The target is a thioesterase domain-containing protein from Strophariaceae.

Target sequence: MSTPNKHWPALSELSPDDSLHISPEAISRISGNAPLSIKEAAVLWYRLLGFRGEKGFGYAVRRRLEVKEVAVEPSPDDPEKLSAKMVCELEVVPDMCNAEGVLSHGCMAGLMDEGSAIALLLMRLTEGGDHVIGVSQTLNVFFHHPAPGVGSRIRIVNRSVSTQDEVGCCQSEIWDIQNHRLIVTGSQLQMMPSTPAPSAGKNQD

Starting minibinder sequence: SKFKGMDFDNPTNYYYLLYVVEKLYERMKNDDEDAFKELEEILEEVKDDDDVFSAVADLLEDLMKKSGIKIDRITSIIKLFSN

Computed backbone of the complex, before any changes:
């Protein structure tokens, strides 16, 4: 006899703030050429990434984060190579800052980790995949300018780089909008979960 | 199939499934026949995971209760896959 080992809260047990409802109006305001379903996935997967039915690290940050643009566009270096782009913005508030009152490295790393992973997922979904977010293998981060303080707006630009095989590559950069500065860049490698081998008598595609 | 073999110990996958079912309910309220077929396919795919099957069934019941719109066909489909 097996005993269930997991009980994720039912949707009705979640706070109203954790609702999975995504209004069509909110989706329509997202710019970029991606299909509406891919724009919706971008918003949905931000909610799903930190979803445990309770308020964890970054909860307040995710709630204020605005998805501004979702696109699937040709690479500048090869027009046959597509890449997903997801641009987000938010205002820096005190809970994002270190003791010196500036946006913390931890918060920036978290934003890049989540945003680049979602961009990679969006590309996989565009290719017809049914995978969820993979497992992070590395996140490399380079800081270029001092981070801004409270009241500044930042822009997080996330891109898929490669969706080949079991390893995906994605990247992010964060800009200080008011000062026109690149604060930080980062790259992430993800390992996809093992996919079961197809059986000879498959009953689906 | 989108959900066969999916690891529902991962809460991201679990809540994604529930999101899809909620969208199907909105379509079924509008008499979208394909949505009923998609629900049948989902229940077939998750029927061997009692916790997940129950979560889907409970979600549909909660949605009908909250909206005040009872769709007997949903109940019949759920019974088809339950013991």
């Amino acid at each position: 006899m097996s005993t269930p080992n997991k009980h994720w809260p039912a949707l009705s047990e979640l706070s109203p703030d954790d609702s999975l409802h995504i209004s069509p109006e909110a989706i329509s305001r997202i710019s970029g050429n991606a299909p509406l379903s891919i724009k919706e996935a971008a918003v949905l997967w931000y909610r799903l990434l930190g979803f445990r039915g309770e308020k964890g690290f970054g909860y307040a940050v995710r709630r204020r984060l605005e998805v501004k643009e979702v696109a699937v566009e040709p690479s500048p270096d090869d027009p046959e190579k597509l890449s997903a782009k997801m641009v987000c913005e938010l205002e820096v508030v005190p809970d994002m800052c270190n003791a010196e009152g500036v946006l913390s490295h931890g918060c920036m790393a978290g934003l890049m980790d989540e945003g680049s992973a979602i961009a990679l997922l969006l590309m996989r979904l565009t290719e017809g995949g049914d995978h969820v977010i993979g497992v992070s293998q590395t996140l490399n981060v380079f800081f270029h300018h001092p981070a801004p303080g409270v009241g500044s707006r930042i822009r997080i630009v996330n891109r898929s780089v490669s969706t080949q095989d079991e390893v995906g590559c994605c990247q992010s950069e964060i800009w200080d909008i008011q000062n026109h500065r690149l604060i930080v860049t980062g790259s992430q490698l993800q390992m996809m979960p093992s996919t079961p081998a197809p059986s000879a008598g498959k009953n689906q595609d | 199939s989108k959900f066969k073999g999916m690891d529902f110990d991962n809460p991201t996958n679990y809540y994604y499934l529930l999101y899809v079912v909620e969208k199907l309910y909105e379509r079924m309220k509008n008499d979208d026949e394909d949505a009923f077929k998609e629900l049948e396919e989902i229940l077939e795919e998750v029927k061997d995971d009692d916790d997940v099957f129950s979560a889907v069934a409970d979600l549909l019941e909660d949605l009908m209760k909250k909206s005040g719109i009872k769709i007997d066909r949903i109940t019949s489909i759920i019974k088809l896959f339950s013991n």

All structures and outcomes described here are computed predictions, and none has been measured experimentally.

## Variant 1

Pro11→Asp/Tyr14→Phe/Tyr19→Asn alters the binder's first helix. Pro11 rests on target Trp8 and Arg52, Tyr14 on target Trp8, and Tyr19 on target Leu20 and Leu44, with a hydrogen bond to Glu40.

The result is a large predicted loss, and the starting sequence remains the parent. No reliable complex emerges. A charge beside the tryptophan or the removal of the Tyr19 ring could be responsible.

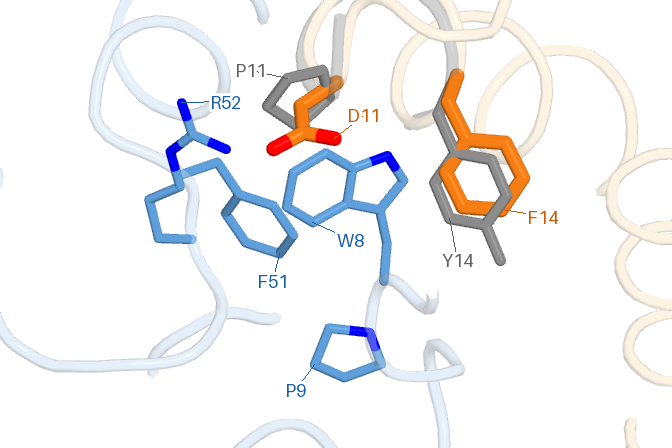
Pro11→Asp/Tyr14→Phe laid onto the parent's pose near target Trp8, Phe51 and Arg52, with old side chains gray, new ones orange and target residues blue. In every panel, a dashed line is a polar contact in that particular model; some don't hold up in repeat predictions, and the text doesn't count them.

## Variant 2

In Lys4→Met/Leu18→Met/Lys23→Asn, the binder's loop residue Lys4 grazes target Gln204. In helix 1, Leu18 contacts target Leu11, and Lys23 forms a salt bridge with target Glu40.

Predicted binding is essentially unchanged, so the parent stays. In a shifted pose, Met18 keeps the Leu11 contact, while Met4 and Asn23 make no lasting ones. The salt bridge appears dispensable in this setting.

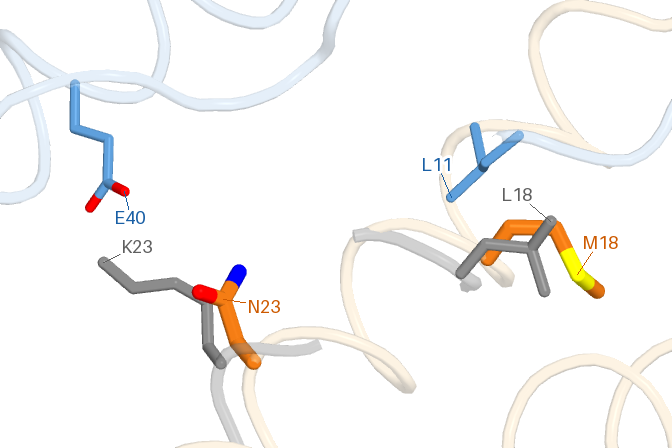
Leu18→Met/Lys23→Asn with target Leu11 and Glu40.

## Variant 3

Lys4→Gln/Thr12→Ile/Tyr14→Phe replaces the lysine near target Gln204 and the tyrosine on target Trp8. Thr12, in helix 1, contacts target Trp45 and hydrogen-bonds to the Leu48 backbone.

This variant is predicted to improve binding and becomes the parent sequence. Ile12 lies against target Trp45, Leu48, Leu49 and Arg52, Phe14 stays on Trp8, and Gln4 has no steady partner. As the pose shifts, binder Pro11 leaves Arg52 and Tyr16 leaves Trp45. Isoleucine plausibly suits this largely nonpolar patch better than threonine, although its effect is not isolated.

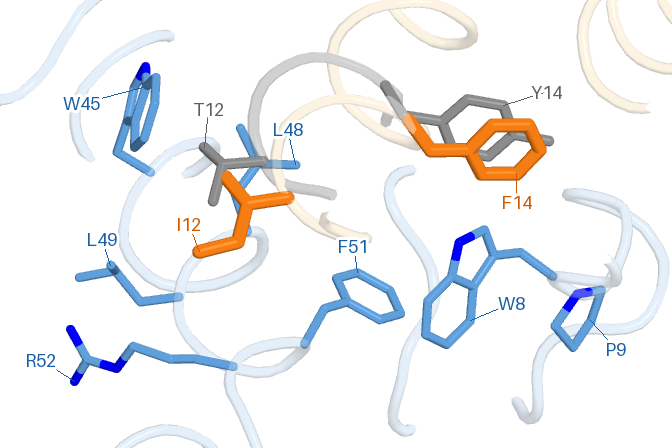
Thr12→Ile/Tyr14→Phe with target Trp8, Trp45, Leu48, Leu49 and Arg52.

## Variant 4

Phe14→Ser/Tyr15→Ser/Asp51→Gln changes helices 1 and 3. Phe14 touches target Trp8, and Asp51 target Lys6. Tyr15 sits among target Trp8, Pro9, Leu11, Leu14 and Phe51 and hydrogen-bonds to the Pro9 backbone.

A much weaker binder is expected, and the substitutions are dropped. The complex cannot be modelled with confidence, probably because serines cannot fill the space the rings occupied.

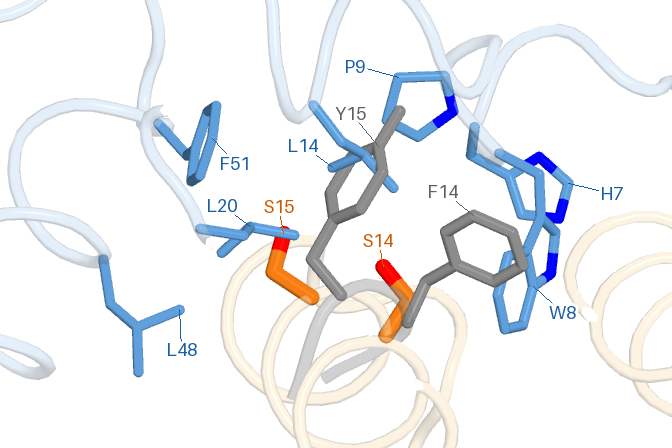
Tyr15→Ser/Phe14→Ser with target Trp8, Pro9, Leu14 and Phe51.

## Variant 5

Glu22→Gln/Leu59→Ala changes two binder residues near target Leu11. Glu22 in helix 1 only brushes it, whereas Leu59 in helix 3 rests against it.

The pair gives a predicted gain and is carried forward. Gln22 hydrogen-bonds to the target Leu20 backbone in a shifted pose, while Ala59 has no stable contact and binder Tyr15 loses Leu11. A neutral amide can donate a hydrogen bond where a carboxylate cannot, which may help, and the smaller alanine may let the binder settle differently.

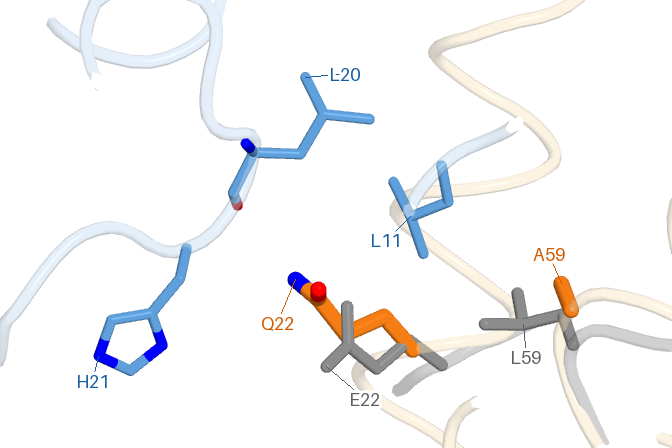
Glu22→Gln/Leu59→Ala with target Leu11, Leu20 and His21.

## Variant 6

Phe14→Leu/Tyr16→Glu/Lys66→Gln replaces the rings on target Trp8 (Phe14) and on target Leu44, Leu48 and His131 (Tyr16). Lys66, in helix 3, skims target Ser12.

These changes are predicted to impair binding severely and are not kept. No dependable pose results. Glutamate would be costly to bury against leucines, and Leu14 lacks a flat face to offer the tryptophan.

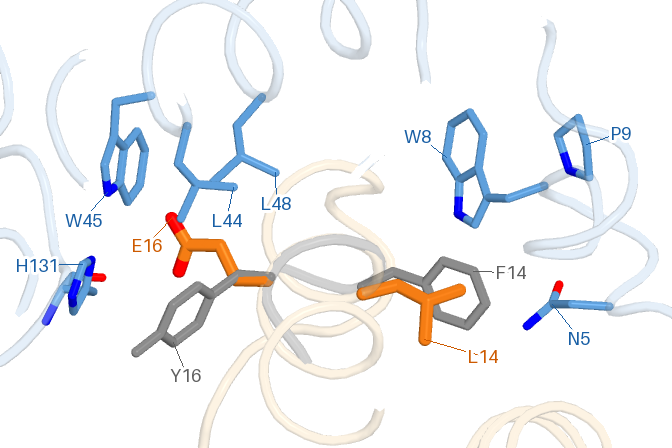
Tyr16→Glu/Phe14→Leu laid onto the parent's pose, with target Trp8, Leu44, Leu48 and His131.

## Variant 7

Before Pro11→Val/Gln22→Ile/Asp58→Val, Pro11 lies on target Trp8 and Phe51, and Gln22 bonds to the target Leu20 backbone. Asp58, in helix 3, has no regular partner.

The predicted loss is large, and the parent is retained. Ile22 reaches target Leu20 and Leu44, but Val11 only grazes Arg52 and Val58 Pro9. The pose moves, costing binder Tyr15 its Pro9 hydrogen bond and Leu20 contact. The added nonpolar contact apparently cannot offset these losses.

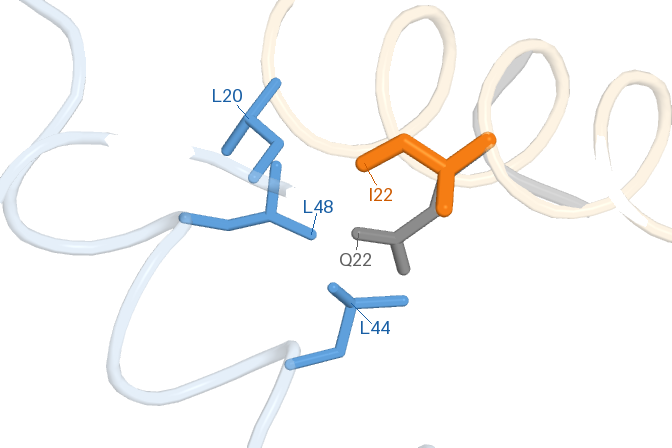
Gln22→Ile with target Leu20, Leu44 and Leu48, the old binder laid onto the new pose.

## Variant 8

Phe8→Asn/Leu18→Phe/Lys23→Leu affects a loop phenylalanine that brushes target Trp8, a leucine lightly touching target Leu11 and Leu20, and the salt bridge to target Glu40.

The combination is expected to hurt greatly and is set aside. It yields no credible complex. Since Asn23 was tolerated in variant 2, losing the salt bridge seems an insufficient explanation. Crowding by Phe18 or altered loop packing may contribute.

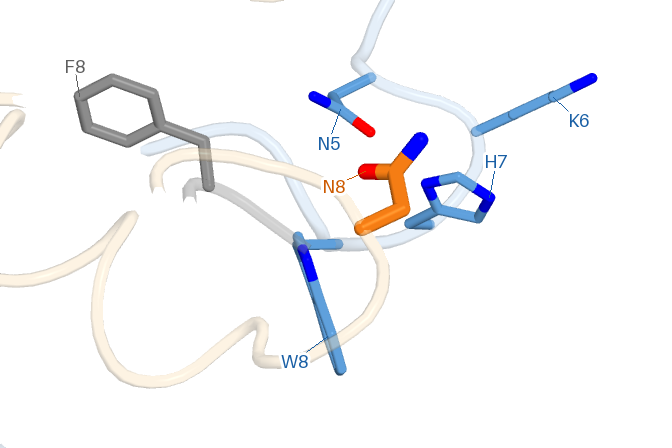
Phe8→Asn laid onto the parent's pose, beside target Lys6, His7 and Trp8.

## Variant 9

Tyr16→Trp/Lys23→Arg/Asp62→Lys changes the ring on target Leu44, Leu48 and His131, the lysine paired with target Glu40, and a helix 3 aspartate just reaching target Ser12.

The variant is predicted to weaken binding sharply, so the parent stands. Its placement on the target is uncertain. Arginine preserves the charge, which leaves tryptophan's bulk or the charge reversal at position 62 as likelier causes.

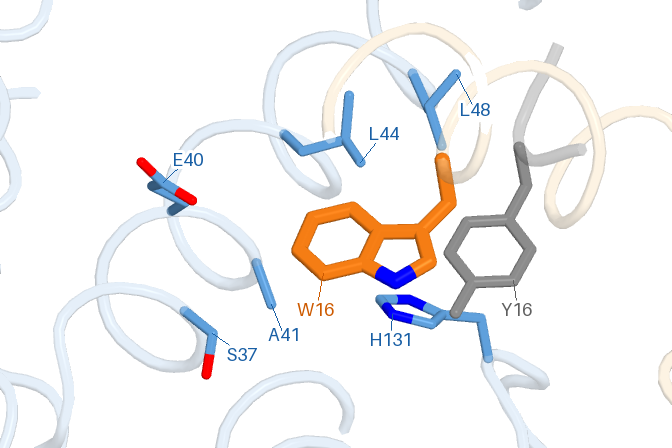
Tyr16→Trp with target Glu40, Leu44, Leu48 and His131.

## Variant 10

Phe8→Trp/Asp9→Glu/Lys66→Met involves only light contacts: the loop's Phe8 with target Trp8, Asp9 with target His7 and Trp8, and Lys66 with target Ser12.

No appreciable change in binding is predicted, and the substitutions are not adopted. Both new loop residues merely skim target Trp8, Met66 has no lasting contact, and binder Gln22 gains packing on Leu20. These peripheral positions seem to tolerate such changes.

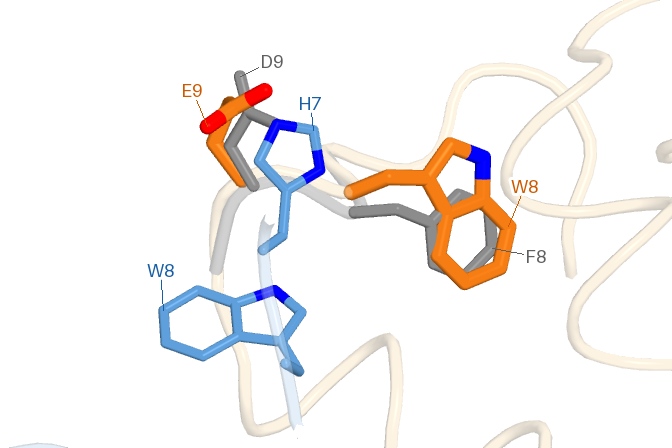
Asp9→Glu/Phe8→Trp with target His7 and Trp8.

## Variant 11

Pro11→Asp/Val52→Thr replaces the proline on target Trp8 and Phe51, along with a helix 3 valine that has no steady target contact.

Binding is predicted to be far weaker, and the parent is kept. As in variant 1, which also carried Asp11, no pose is well supported. Aspartate probably suits these aromatic neighbours poorly, though Thr52 could also disturb the binder's own packing.

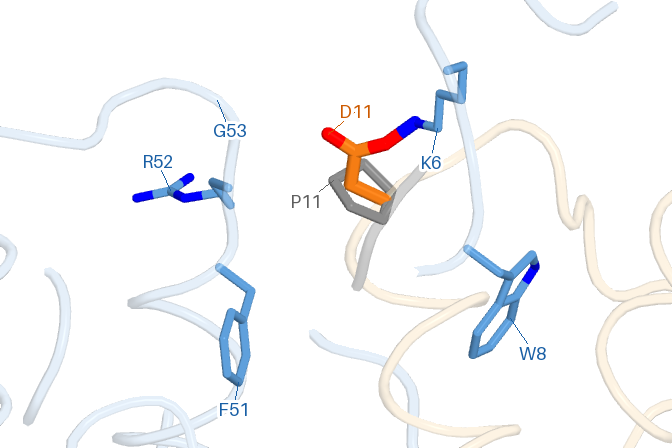
Pro11→Asp with target Trp8, Phe51 and Arg52.

## Variant 12

Ile12→Leu/Phe14→Leu keeps both helix 1 positions hydrophobic. Ile12 contacts target Trp45, Leu48, Leu49 and Arg52, and Phe14 contacts target Trp8.

A large predicted loss rules out the pair. The binder has no well-defined placement, suggesting that shape matters as well as hydrophobicity. Leucine at binder position 14 also appeared in variant 6, so the different branching at position 12 need not be the cause.

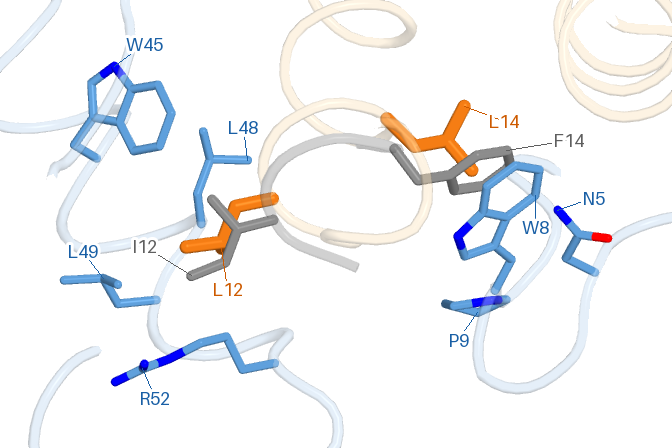
Ile12→Leu/Phe14→Leu with target Trp8, Trp45, Leu48, Leu49 and Arg52.

## Variant 13

Phe14→Tyr/Asp51→Glu/Asp58→Glu restores a hydroxyl to the ring on target Trp8 and lengthens two helix 3 acids. Asp51 brushes target Asn5, while Asp58 has no consistent contact.

Predicted binding stays about level, and the parent remains. Tyr14 still rests on target Trp8, Glu51 meets Asn5 and Lys6, Glu58 grazes Ala10, and binder Gln22 gains His21. The extra contacts bring no evident benefit, perhaps because they are peripheral.

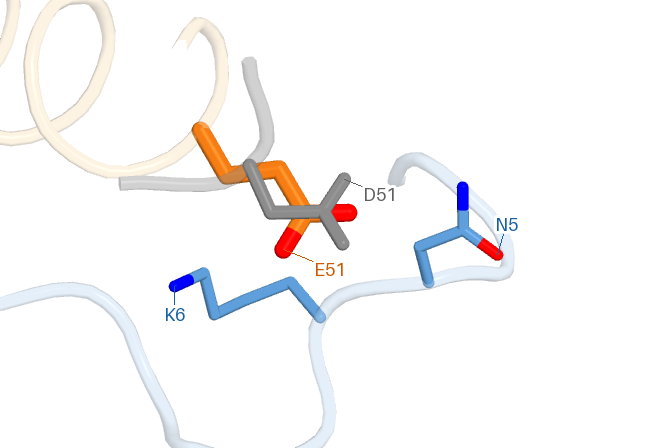
Asp51→Glu with target Asn5 and Lys6.

## Variant 14

In Tyr15→Phe/Lys23→Glu/Asp58→Gln, Tyr15 lies among target Trp8, Leu14, Leu20 and Phe51 and bonds to the Pro9 backbone. Lys23 pairs with target Glu40, and Asp58 lacks a stable partner.

This variant is expected to be a weaker binder and is not retained. Phe15 contacts target Pro9, Leu14, Leu20 and Phe51 but loses Trp8 and the hydrogen bond. Glu23 sits near the like-charged Glu40, and Gln58 finds no steady contact. The missing hydroxyl and charge repulsion are both plausible causes.

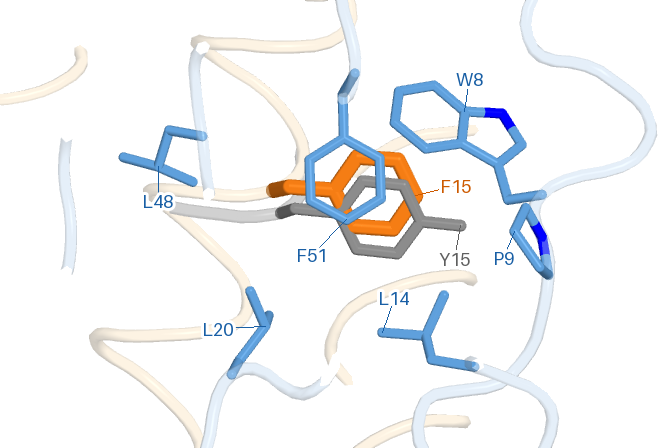
Tyr15→Phe with target Trp8, Pro9, Leu14, Leu20 and Phe51.

## Variant 15

Pro11→Asp/Tyr15→Phe/Tyr16→Phe alters the proline on target Trp8 and Phe51, the tyrosine bonded to target Pro9, and the tyrosine on target Leu44, Leu48 and His131.

The set is predicted to impair binding heavily and is discarded. No trustworthy complex forms. Asp11 and Phe15 have each accompanied earlier predicted losses, so little can be inferred about Phe16.

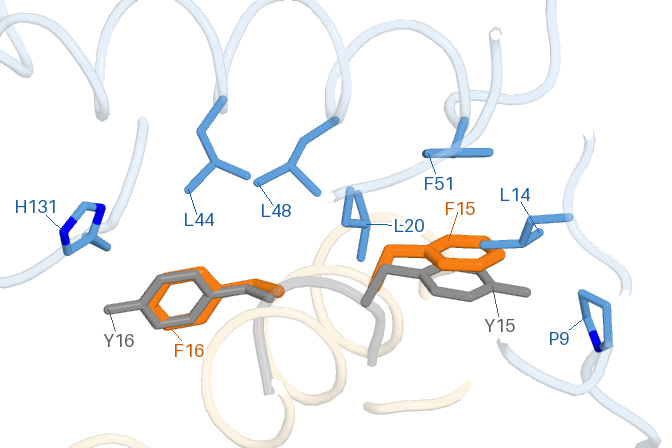
Tyr15→Phe/Tyr16→Phe with target Pro9, Leu44, Leu48, Phe51 and His131.

## Variant 16

Phe14→Tyr/Tyr16→Phe/Leu63→Ser changes the rings on target Trp8 and on target Leu44, Leu48 and His131, plus a helix 3 leucine without steady target contact.

The variant is predicted to strengthen binding and becomes the parent sequence. Tyr14 now packs against target Trp8 and Pro9 and hydrogen-bonds to their backbone. Phe16 keeps its predecessor's contacts, and Ser63 stays off the interface. Binder Tyr15 and Gln22 gain packing on target Leu11, and Asp58 on Ala10. Tyr14 brought no predicted gain in variant 13, so any benefit from it probably depends on the accompanying substitutions.

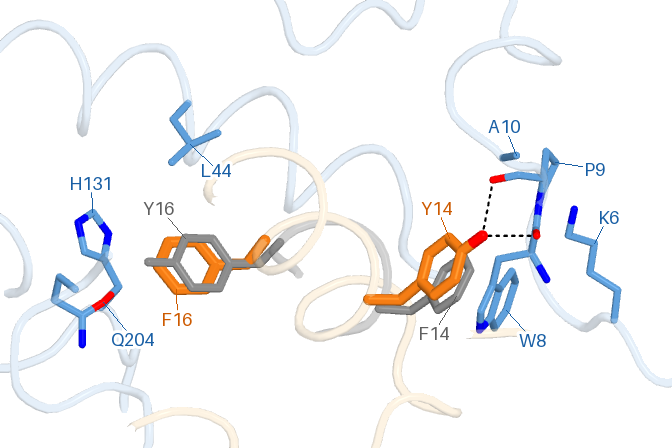
Tyr16→Phe/Phe14→Tyr with target Trp8, Pro9, Leu44 and His131.

## What the predictions favor

Variant 16 is the best design overall. It carries Lys4→Gln/Thr12→Ile/Tyr16→Phe/Glu22→Gln/Leu59→Ala/Leu63→Ser, has a confidently modelled interface, and is expected to be a far stronger binder than the starting sequence.

Final sequence: SKFQGMDFDNPINYYFLLYVVQKLYERMKNDDEDAFKELEEILEEVKDDDDVFSAVADALEDSMKKSGIKIDRITSIIKLFSN

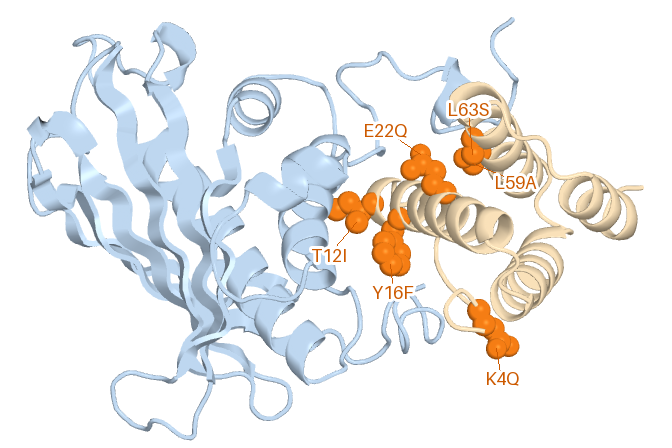
The final complex, with the target pale blue, the binder pale orange and side chains that differ from the start as orange spheres.

Helix 1 carries most of the interface, although no substitution was tested alone. The predictions favor proline at binder position 11, against target Trp8 and Phe51, and isoleucine at 12, on target Trp45, Leu48 and Leu49. They favor an aromatic ring at 14, tyrosine at 15 for packing and its bond to the target Pro9 backbone, and phenylalanine or tyrosine at 16, on target Leu44 and Leu48.

Polar contacts complete the modelled interface: binder Tyr19 and Lys23 engage target Glu40, though Lys23 appears replaceable by asparagine, and Gln22 bonds to the Leu20 backbone. In helix 3, Asp58 hydrogen-bonds to target Leu11 and Ser12, and the small Ala59 fits against Leu11.

The predictions argue against aspartate or valine at binder position 11, serine or leucine at 14, loss of the hydroxyl at 15, glutamate or tryptophan at 16, and a negative charge facing target Glu40.